The starting design was a three-helix minibinder of 87 residues, set against an aryl-sulfate sulfotransferase from Tardiphaga, possibly just one domain of it.

Target: MPNLRKPTKPRKQTFSRTDRTSTSVSLEDAFWEALTEIASEAGMSRLALIRRIDCDRVHFNLTSAIRVSVVEHFIAKYRSATGANGRTPS

Starting binder: SEEEEEVREKVDSSLERALRYAKILIQRADEEDEDDPYAYDKEQLINELAQAFFQILRNADDLEKLAEIAEEISEIVEEAEEILEEQ

Predicted structure:
């Protein structure tokens, strides 16, 4: 069983926005791997996915928006893969 | 089987809690970055929750591992609750 409690060091990646400003994102390897997987499933590059998240975000900074998107993606994927019904009490 | 259904219900409940707390932690970290004494702890808890999501997907057919992951999520959420209560 992989150790979920093992400390990890975030890695920083810098990229250009369409207006030529630079931005950087610091994420642990697990998040970078998740972005690669999500992008592959969507048929786009990881950079294109990050730019899409950046464009669509409203209330979070970019790093936070990426993390929320990854979390929400994997919840949806779990429900699809297992056939689990998402029951929410009102 | 009934045992299988119980484990899957526990896992689904744990994921729902994990998602809720991950969003709270991310939002708090976004709001309090400059003088937050818990910034590192929040970042670590967020990453642990992400790892838990990945492990659930990779072990979707392994009920014993899913139950273990759900218990670890509970521990991570308890730590998140303690930190959030102190702020």
């Amino acid at each position: 069983m992989p150790n979920l409690r093992k400390p990890t060091k975030p890695r920083k990646q810098t990229f250009s926005r369409t207006d030529r400003t630079s931005t950087s994102v610091s994420l642990e390897d697990a998040f970078w791997e998740a972005l690669t997987e999500i992008a592959s499933e969507a048929g786009m590059s990881r950079l294109a996915l990050i730019r899409r998240i950046d464009c669509d975000r409203v209330h979070f900074n970019l790093t936070s928006a990426i993390r929320v998107s990854v979390v929400e993606h994997f919840i949806a994927k779990y429900r699809s893969a297992t056939g689990a019904n998402g029951r929410t009490p009102s | 089987s009934e045992e299988e259904e119980e484990v899957r219900e526990k896992v689904d409940s744990s994921l729902e809690r994990a998602l809720r707390y991950a969003k709270i932690l991310i939002q708090r970290a976004d709001e309090e970055d400059e003088d937050d004494p818990y910034a590192y702890d929040k970042e670590q808890l967020i990453n642990e929750l992400a790892q838990a999501f990945f492990q659930i997907l990779r072990n979707a057919d392994d009920l014993e591992k899913l139950a273990e992951i759900a218990e670890e999520i509970s521990e991570i959420v308890e730590e998140a609750e303690e930190i959030l209560e102190e702020q």

All structures and outcomes here were computed rather than measured, and real binding may differ.

Binder helix 1 laid Val11, Leu15, Leu19 and Ile26 along the target helix that includes Ser64 through Tyr78. Helix 2 set Phe53 against target Val71 and Ile75, and Phe54 against target Ala30, Ala34 and Phe74. Helices 2 and 3 also met the target's N-terminal tail, whose Arg5 formed salt bridges with binder Glu48 and Glu79.

## Trial 1: L15Q

The edit was L15Q, and the predicted hold on the target tightened. On helix 1, glutamine lay against target Ile75 and Tyr78 just as leucine had, while binder Arg8 and Ala60 gained contacts with that tyrosine. The benefit may have come from this resettling of its neighbours. L15Q was carried forward.

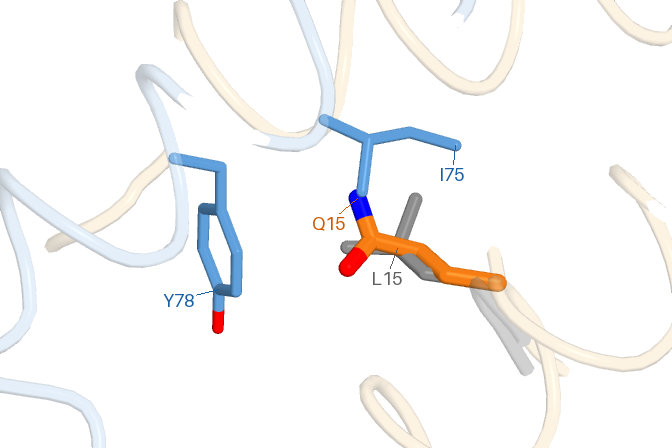
L15Q beside target Ile75 and Tyr78, with the old side chain gray, the new one orange and target residues blue. Here and below, any dashes link polar atoms that lie close in one sampled model; the discussion ignores those that don't recur across predictions.

## Trial 2: E43H and A52V

I'd call E43H with A52V about neutral for predicted binding. On helix 2, histidine only grazed target Glu28 and Arg67, as glutamate had, and valine lost alanine's contact with target Leu4. Neither added a steady interaction, and neither was kept.

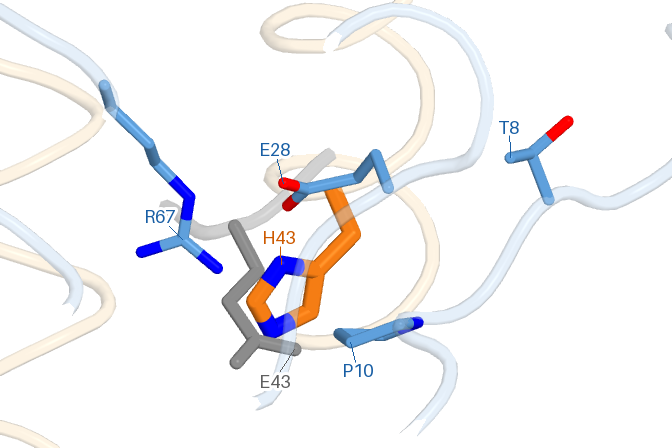
E43H near target Glu28 and Arg67.

## Trial 3: A60P

With A60P applied, modelled binding was reduced. The alanine, in the loop after binder helix 2, had rested on target Tyr78, which proline hardly reached. Proline's restricted backbone may have suited this turn poorly, and the alanine stayed.

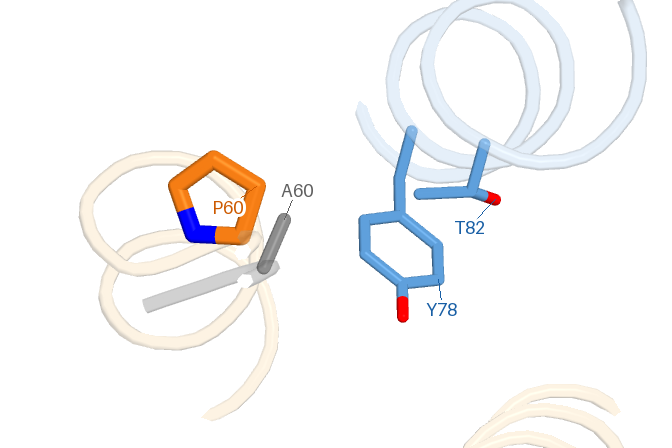
A60P near target Tyr78 and Thr82.

## Trial 4: E16Y and I76W

The edits were E16Y and I76W, and the predicted hold became far looser. Glu16 on binder helix 1 had paired with target Arg79, and Ile76 on helix 3 had touched target Leu4 and Arg5. The variant could not be placed reliably, so lost charge and excess bulk are only guesses at the cause. Both edits were dropped.

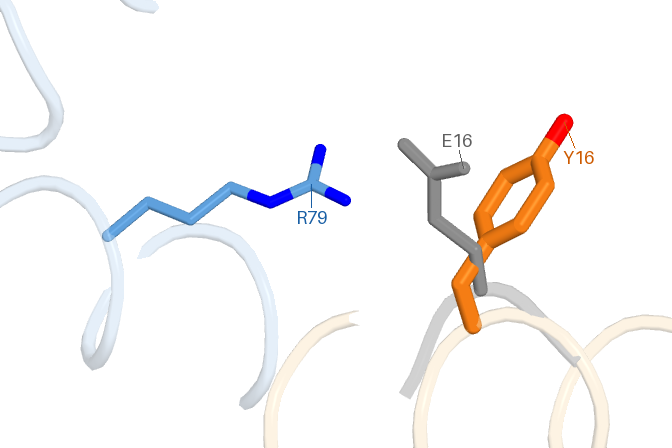
E16Y near target Arg79, with the variant laid onto the earlier design's pose.

## Trial 5: V11T and E72Y

I'd call V11T with E72Y a loser for predicted binding. Threonine preserved helix 1's contact with target Tyr78. On helix 3, tyrosine added a hydrogen bond to the backbone of target Leu4 and reached target Arg5, but binder Ile76 lost touch with both. The ring may have displaced useful packing. Neither edit was kept.

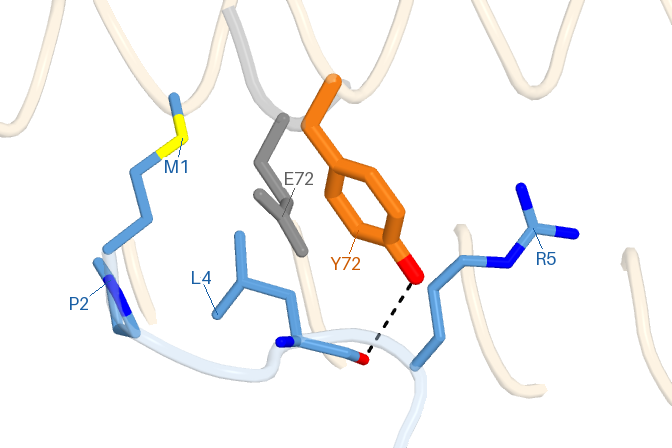
E72Y beside target Leu4 and Arg5.

## Trial 6: F53W and E72W

With F53W and E72W applied, computed binding was greatly reduced. Binder Trp53 still met target Val71 and Ile75, and binder Trp72 lay against the tail. However, binder Arg8 and Ala60 let go of target Tyr78, and binder Ile76 of target Leu4. I suspect one or both larger rings disturbed the fit. Both were discarded.

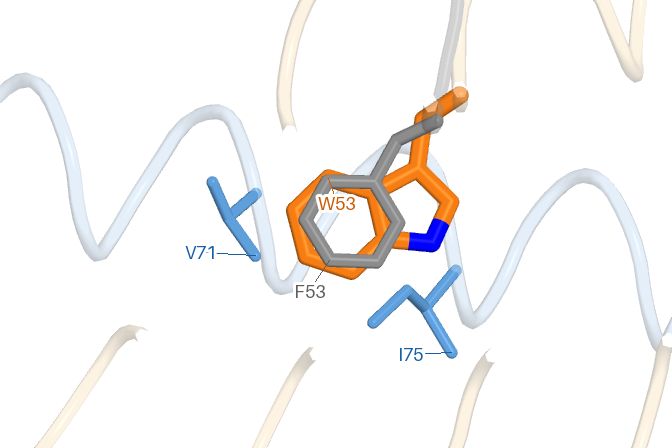
F53W against target Val71 and Ile75.

## Trial 7: E43N and F54R

The edits were E43N and F54R, and the predicted hold became far tighter. Binder Phe54 had sat against target Ala30, Val70 and Phe74. Arginine kept the Phe74 contact and formed salt bridges with target Glu33 and Glu37, its long hydrocarbon stem and charged tip suiting a greasy patch with an acidic rim. Binder Asn43 remained peripheral, so arginine seems the likelier cause, though it was not tested alone. Both were carried forward.

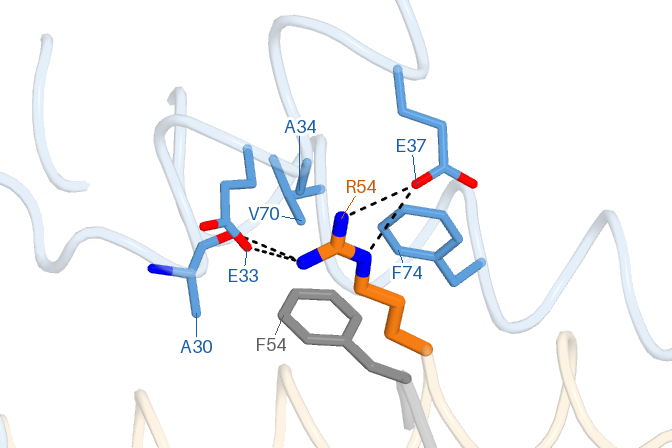
F54R among target Glu33, Glu37 and Phe74.

## Trial 8: E16D and Q55L

I'd call E16D with Q55L a winner for predicted binding. In the best design so far, binder Glu16 only brushed target Arg79; the shorter aspartate formed a salt bridge with it, as did binder Asp12. On helix 2, leucine settled against target Pro2 and Leu4, nonpolar residues that glutamine had scarcely touched. Either edit could have helped, and both were kept.

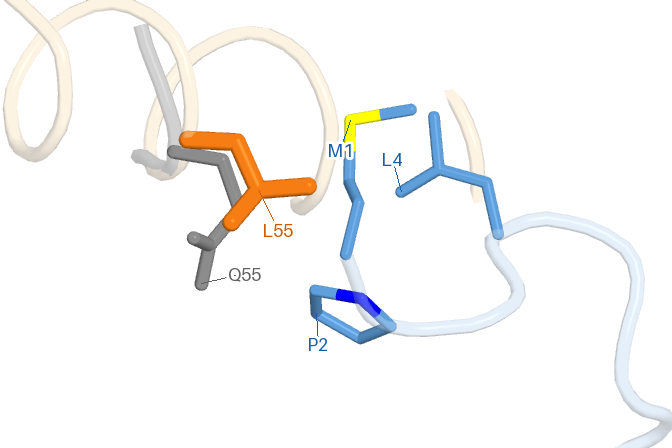
Q55L beside target Met1, Pro2 and Leu4.

## Trial 9: Q15R and R54K

With Q15R and R54K applied, modelled binding fell sharply. Binder Gln15 had by now gained a hydrogen bond to target Arg79, and arginine put a like charge there instead. Binder Lys54 paired with target Glu33 but missed Glu37, perhaps for want of arginine's reach and broad tip. Both sites plausibly suffered, and the pair was dropped.

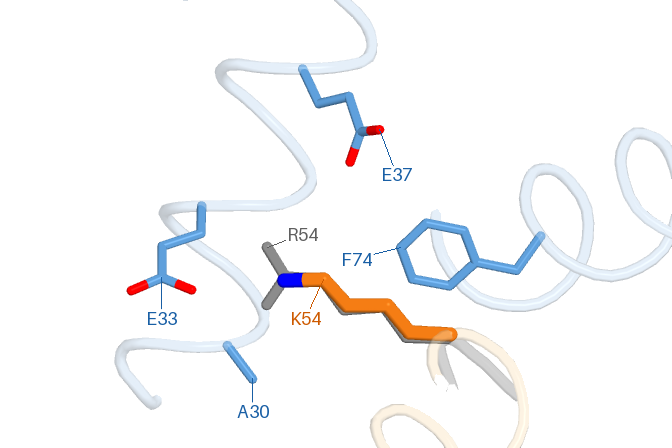
R54K near target Glu33, Glu37 and Phe74.

## Trial 10: E48D and I69K

The edits were E48D and I69K, and the computed hold became much looser. On helix 2, aspartate retained the salt bridge to target Arg5 but lost glutamate's packing against it and target Leu4. On helix 3, lysine gave up isoleucine's contact with target Met1. The tail apparently needed nonpolar contact as well as charge. Neither edit survived.

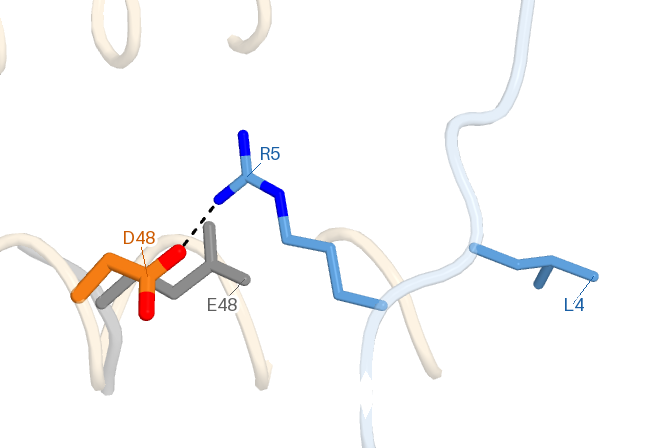
E48D beside target Leu4 and Arg5.

## Trial 11: L45F and E48A

I'd call L45F with E48A a heavy loser for predicted binding. Binder Leu45 had skimmed target Arg5, and phenylalanine found no steady partner. Binder Ala48 still touched target Leu4 but lost both the packing and the salt bridge with Arg5, a plausible source of the damage. Both edits were set aside.

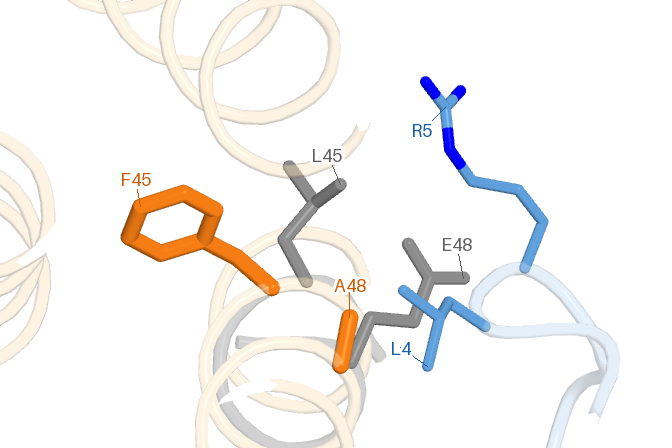
E48A and L45F near target Leu4 and Arg5.

## Trial 12: N47Q, L57I and A60S

With N47Q, L57I and A60S applied, expected binding was reduced. On helix 2, Gln47 reached target Phe31 but lost asparagine's hydrogen bond to target Thr8, while Ile57 added target Phe74 to leucine's contacts. Binder Ser60 lost alanine's hold on target Tyr78. The losses seemingly outweighed the gains, and nothing was kept.

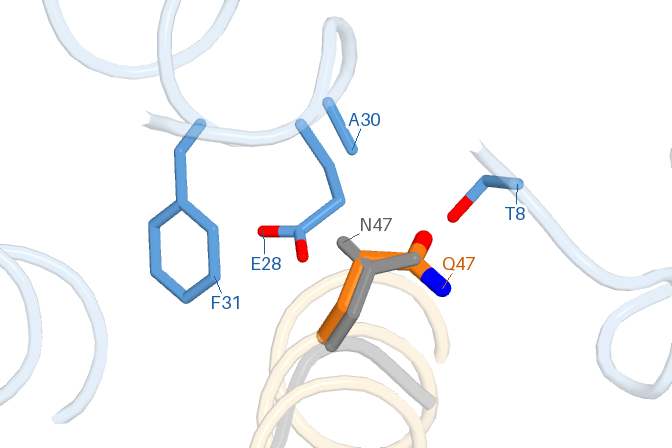
N47Q among target Thr8, Glu28 and Phe31.

## Trial 13: E72K

The edit was E72K, and the predicted hold loosened. Lysine touched target Leu4 as glutamate had, so its own contacts did not explain the result. A positive charge may have been unwelcome near target Arg5, which lost its contact with binder Ile76. The glutamate stayed.

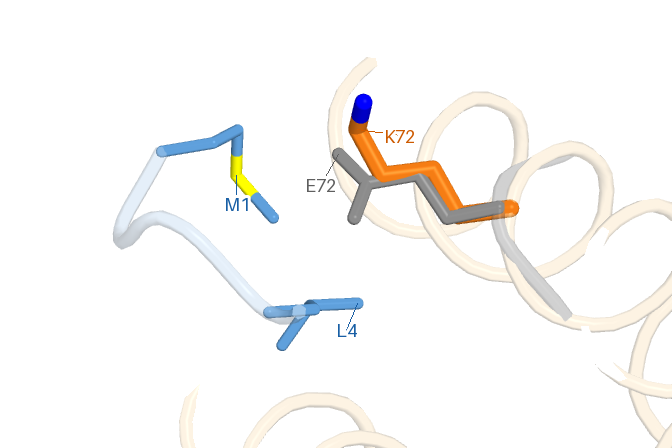
E72K near target Met1 and Leu4.

## Trial 14: R54E and L66R

I'd call R54E with L66R a loser by a wide margin for modelled binding. Binder Glu54 replaced two salt bridges with a negative charge close to target Glu33. Position 66 on helix 3 only grazed target Tyr78 before and after, making the charge reversal my main suspect. Neither was kept.

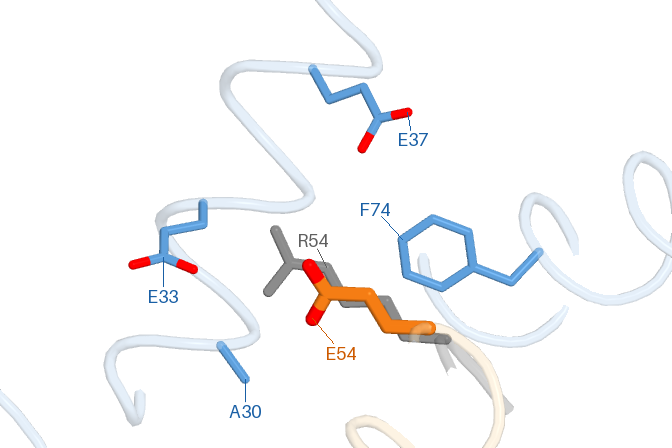
R54E near target Glu33, Glu37 and Phe74.

## Trial 15: K23L, D30P and N47Y

With K23L, D30P and N47Y applied, predicted binding was reduced. On helix 1, Leu23 traded a salt bridge with target Glu72 for contact with target Val68, and Pro30 lost aspartate's hydrogen bonds to target Asn61 and Ser64. Binder Tyr47 touched target Thr8 without asparagine's hydrogen bond. Any of these polar losses could have mattered, and all three edits were dropped.

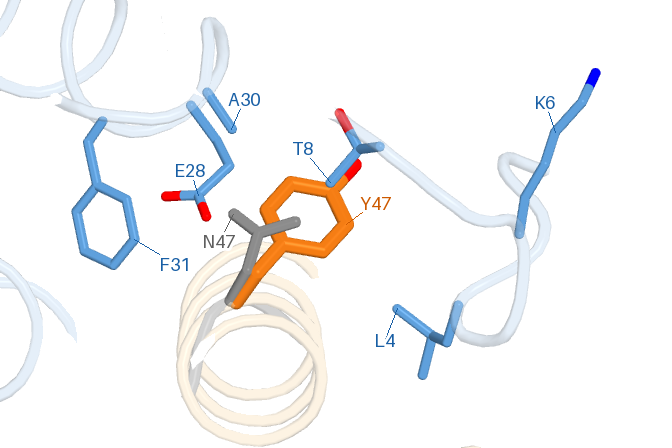
N47Y among target Thr8, Glu28 and Ala30.

## Trial 16: L55Y, L57A and E72D

The edits were L55Y, L57A and E72D, and the computed hold tightened. Binder Tyr55 covered target Met1 and Pro2, where leucine had met Pro2 and Leu4. Binder Ala57, though smaller, kept target Lys77 and Tyr78 and added Phe74, while binder Asp72 largely withdrew from target Leu4. Less bulk may have let the helices settle closer, but no edit was isolated. All three were carried forward.

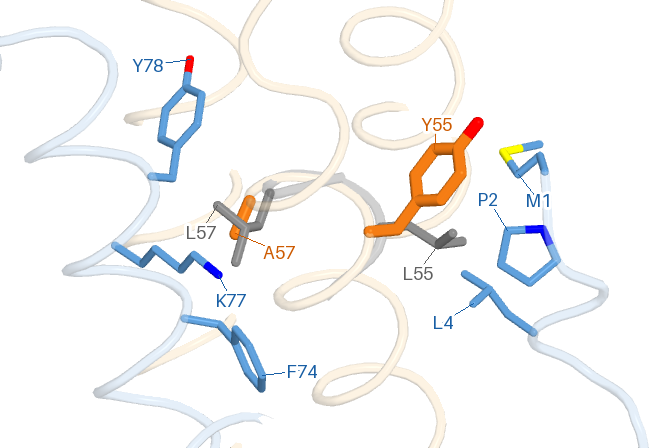
L57A and L55Y with target Met1, Pro2, Phe74, Lys77 and Tyr78.

## Trial 17: E48L and Y55E

I'd call E48L with Y55E roughly neutral for predicted binding. Binder Leu48 lost the salt bridge to target Arg5 but lay against target Leu4 and Pro7, while binder Glu55 surrendered tyrosine's packing. Binder Gln44 and Asn47 also picked up target Pro7, so new packing may have compensated. The best design so far stood.

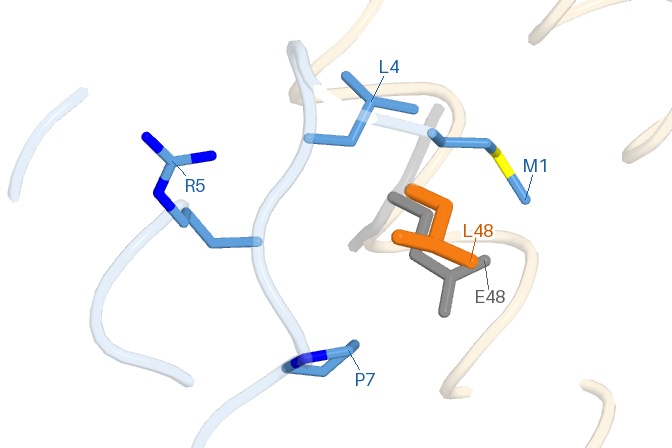
E48L near target Leu4, Arg5 and Pro7.

## Trial 18: R8M, K23Y and Q44M

With R8M, K23Y and Q44M applied, modelled binding was reduced. On helix 1, Met8 touched target Tyr78 without arginine's hydrogen bond, and Tyr23 swapped the salt bridge with target Glu72 for a hydrogen bond. On helix 2, Met44 lost glutamine's hydrogen bonds to target Lys6 and Thr8. Packing apparently could not replace these polar links, and none of the edits stayed.

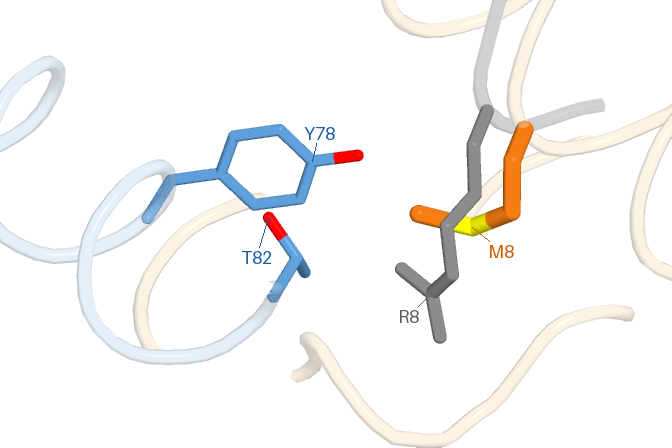
R8M beside target Tyr78 and Thr82.

## Trial 19: D16E, Y40E and R54F

The edits were D16E, Y40E and R54F, and the predicted hold was neither clearly tighter nor looser. Binder Glu16 lost the bridge to target Arg79, and Glu40 on helix 2 lost a hydrogen bond to the backbone of target Thr8. Binder Phe54 exchanged two salt bridges for wider packing on target Ala30, Phe31, Ala34, Val70 and Phe74. That may have compensated, though the contacts do not fully reconcile this result with trial 7. Nothing was carried forward.

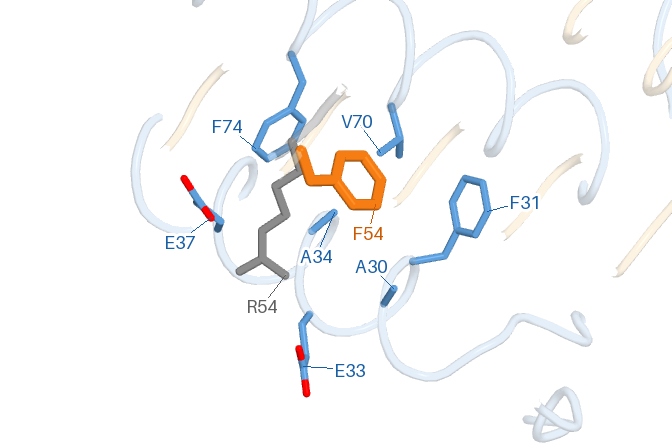
R54F among target Ala30, Phe31, Ala34, Val70 and Phe74.

## The best design and what the target wants

The best design overall came from trial 16 and was predicted to bind far better than the start. It carried L15Q, E16D, E43N, F54R, Q55Y, L57A and E72D.

Final binder: SEEEEEVREKVDSSQDRALRYAKILIQRADEEDEDDPYAYDKNQLINELAQAFRYIARNADDLEKLAEIAEDISEIVEEAEEILEEQ

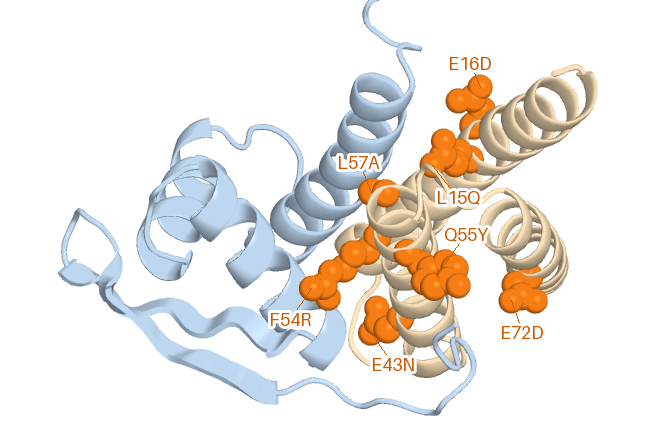
The final complex, with the target pale blue, the binder pale orange and side chains that differ from the start as orange spheres.

Along the target's Val71 to Tyr78 surface, the predictions favored nonpolar packing from binder Val11, Leu19, Phe53, Ala57 and Ala60. Around it they favored polar partners: binder Asp12, Gln15 and Asp16 for target Arg79, binder Arg8 for target Tyr78, binder Lys23 for target Glu72, and binder Asp30 for target Asn61 and Ser64. At binder position 54, arginine matched target Glu33 and Glu37, although phenylalanine did comparably in one combination.

For the target's tail, they favored packing from binder Tyr55, Ile69 and Ile76, hydrogen bonds from binder Gln44 and Asn47, and enough side chain at position 48 to pack, either glutamate or, in one pairing, leucine.

On the binder, the predictions disfavored proline at 60 and lysine at 72, each tested alone. With less certainty, since these came with other edits, they also disfavored aromatics at 72, tryptophan at 53 or 76, aspartate or alanine at 48, arginine at 15, and lysine or glutamate at 54.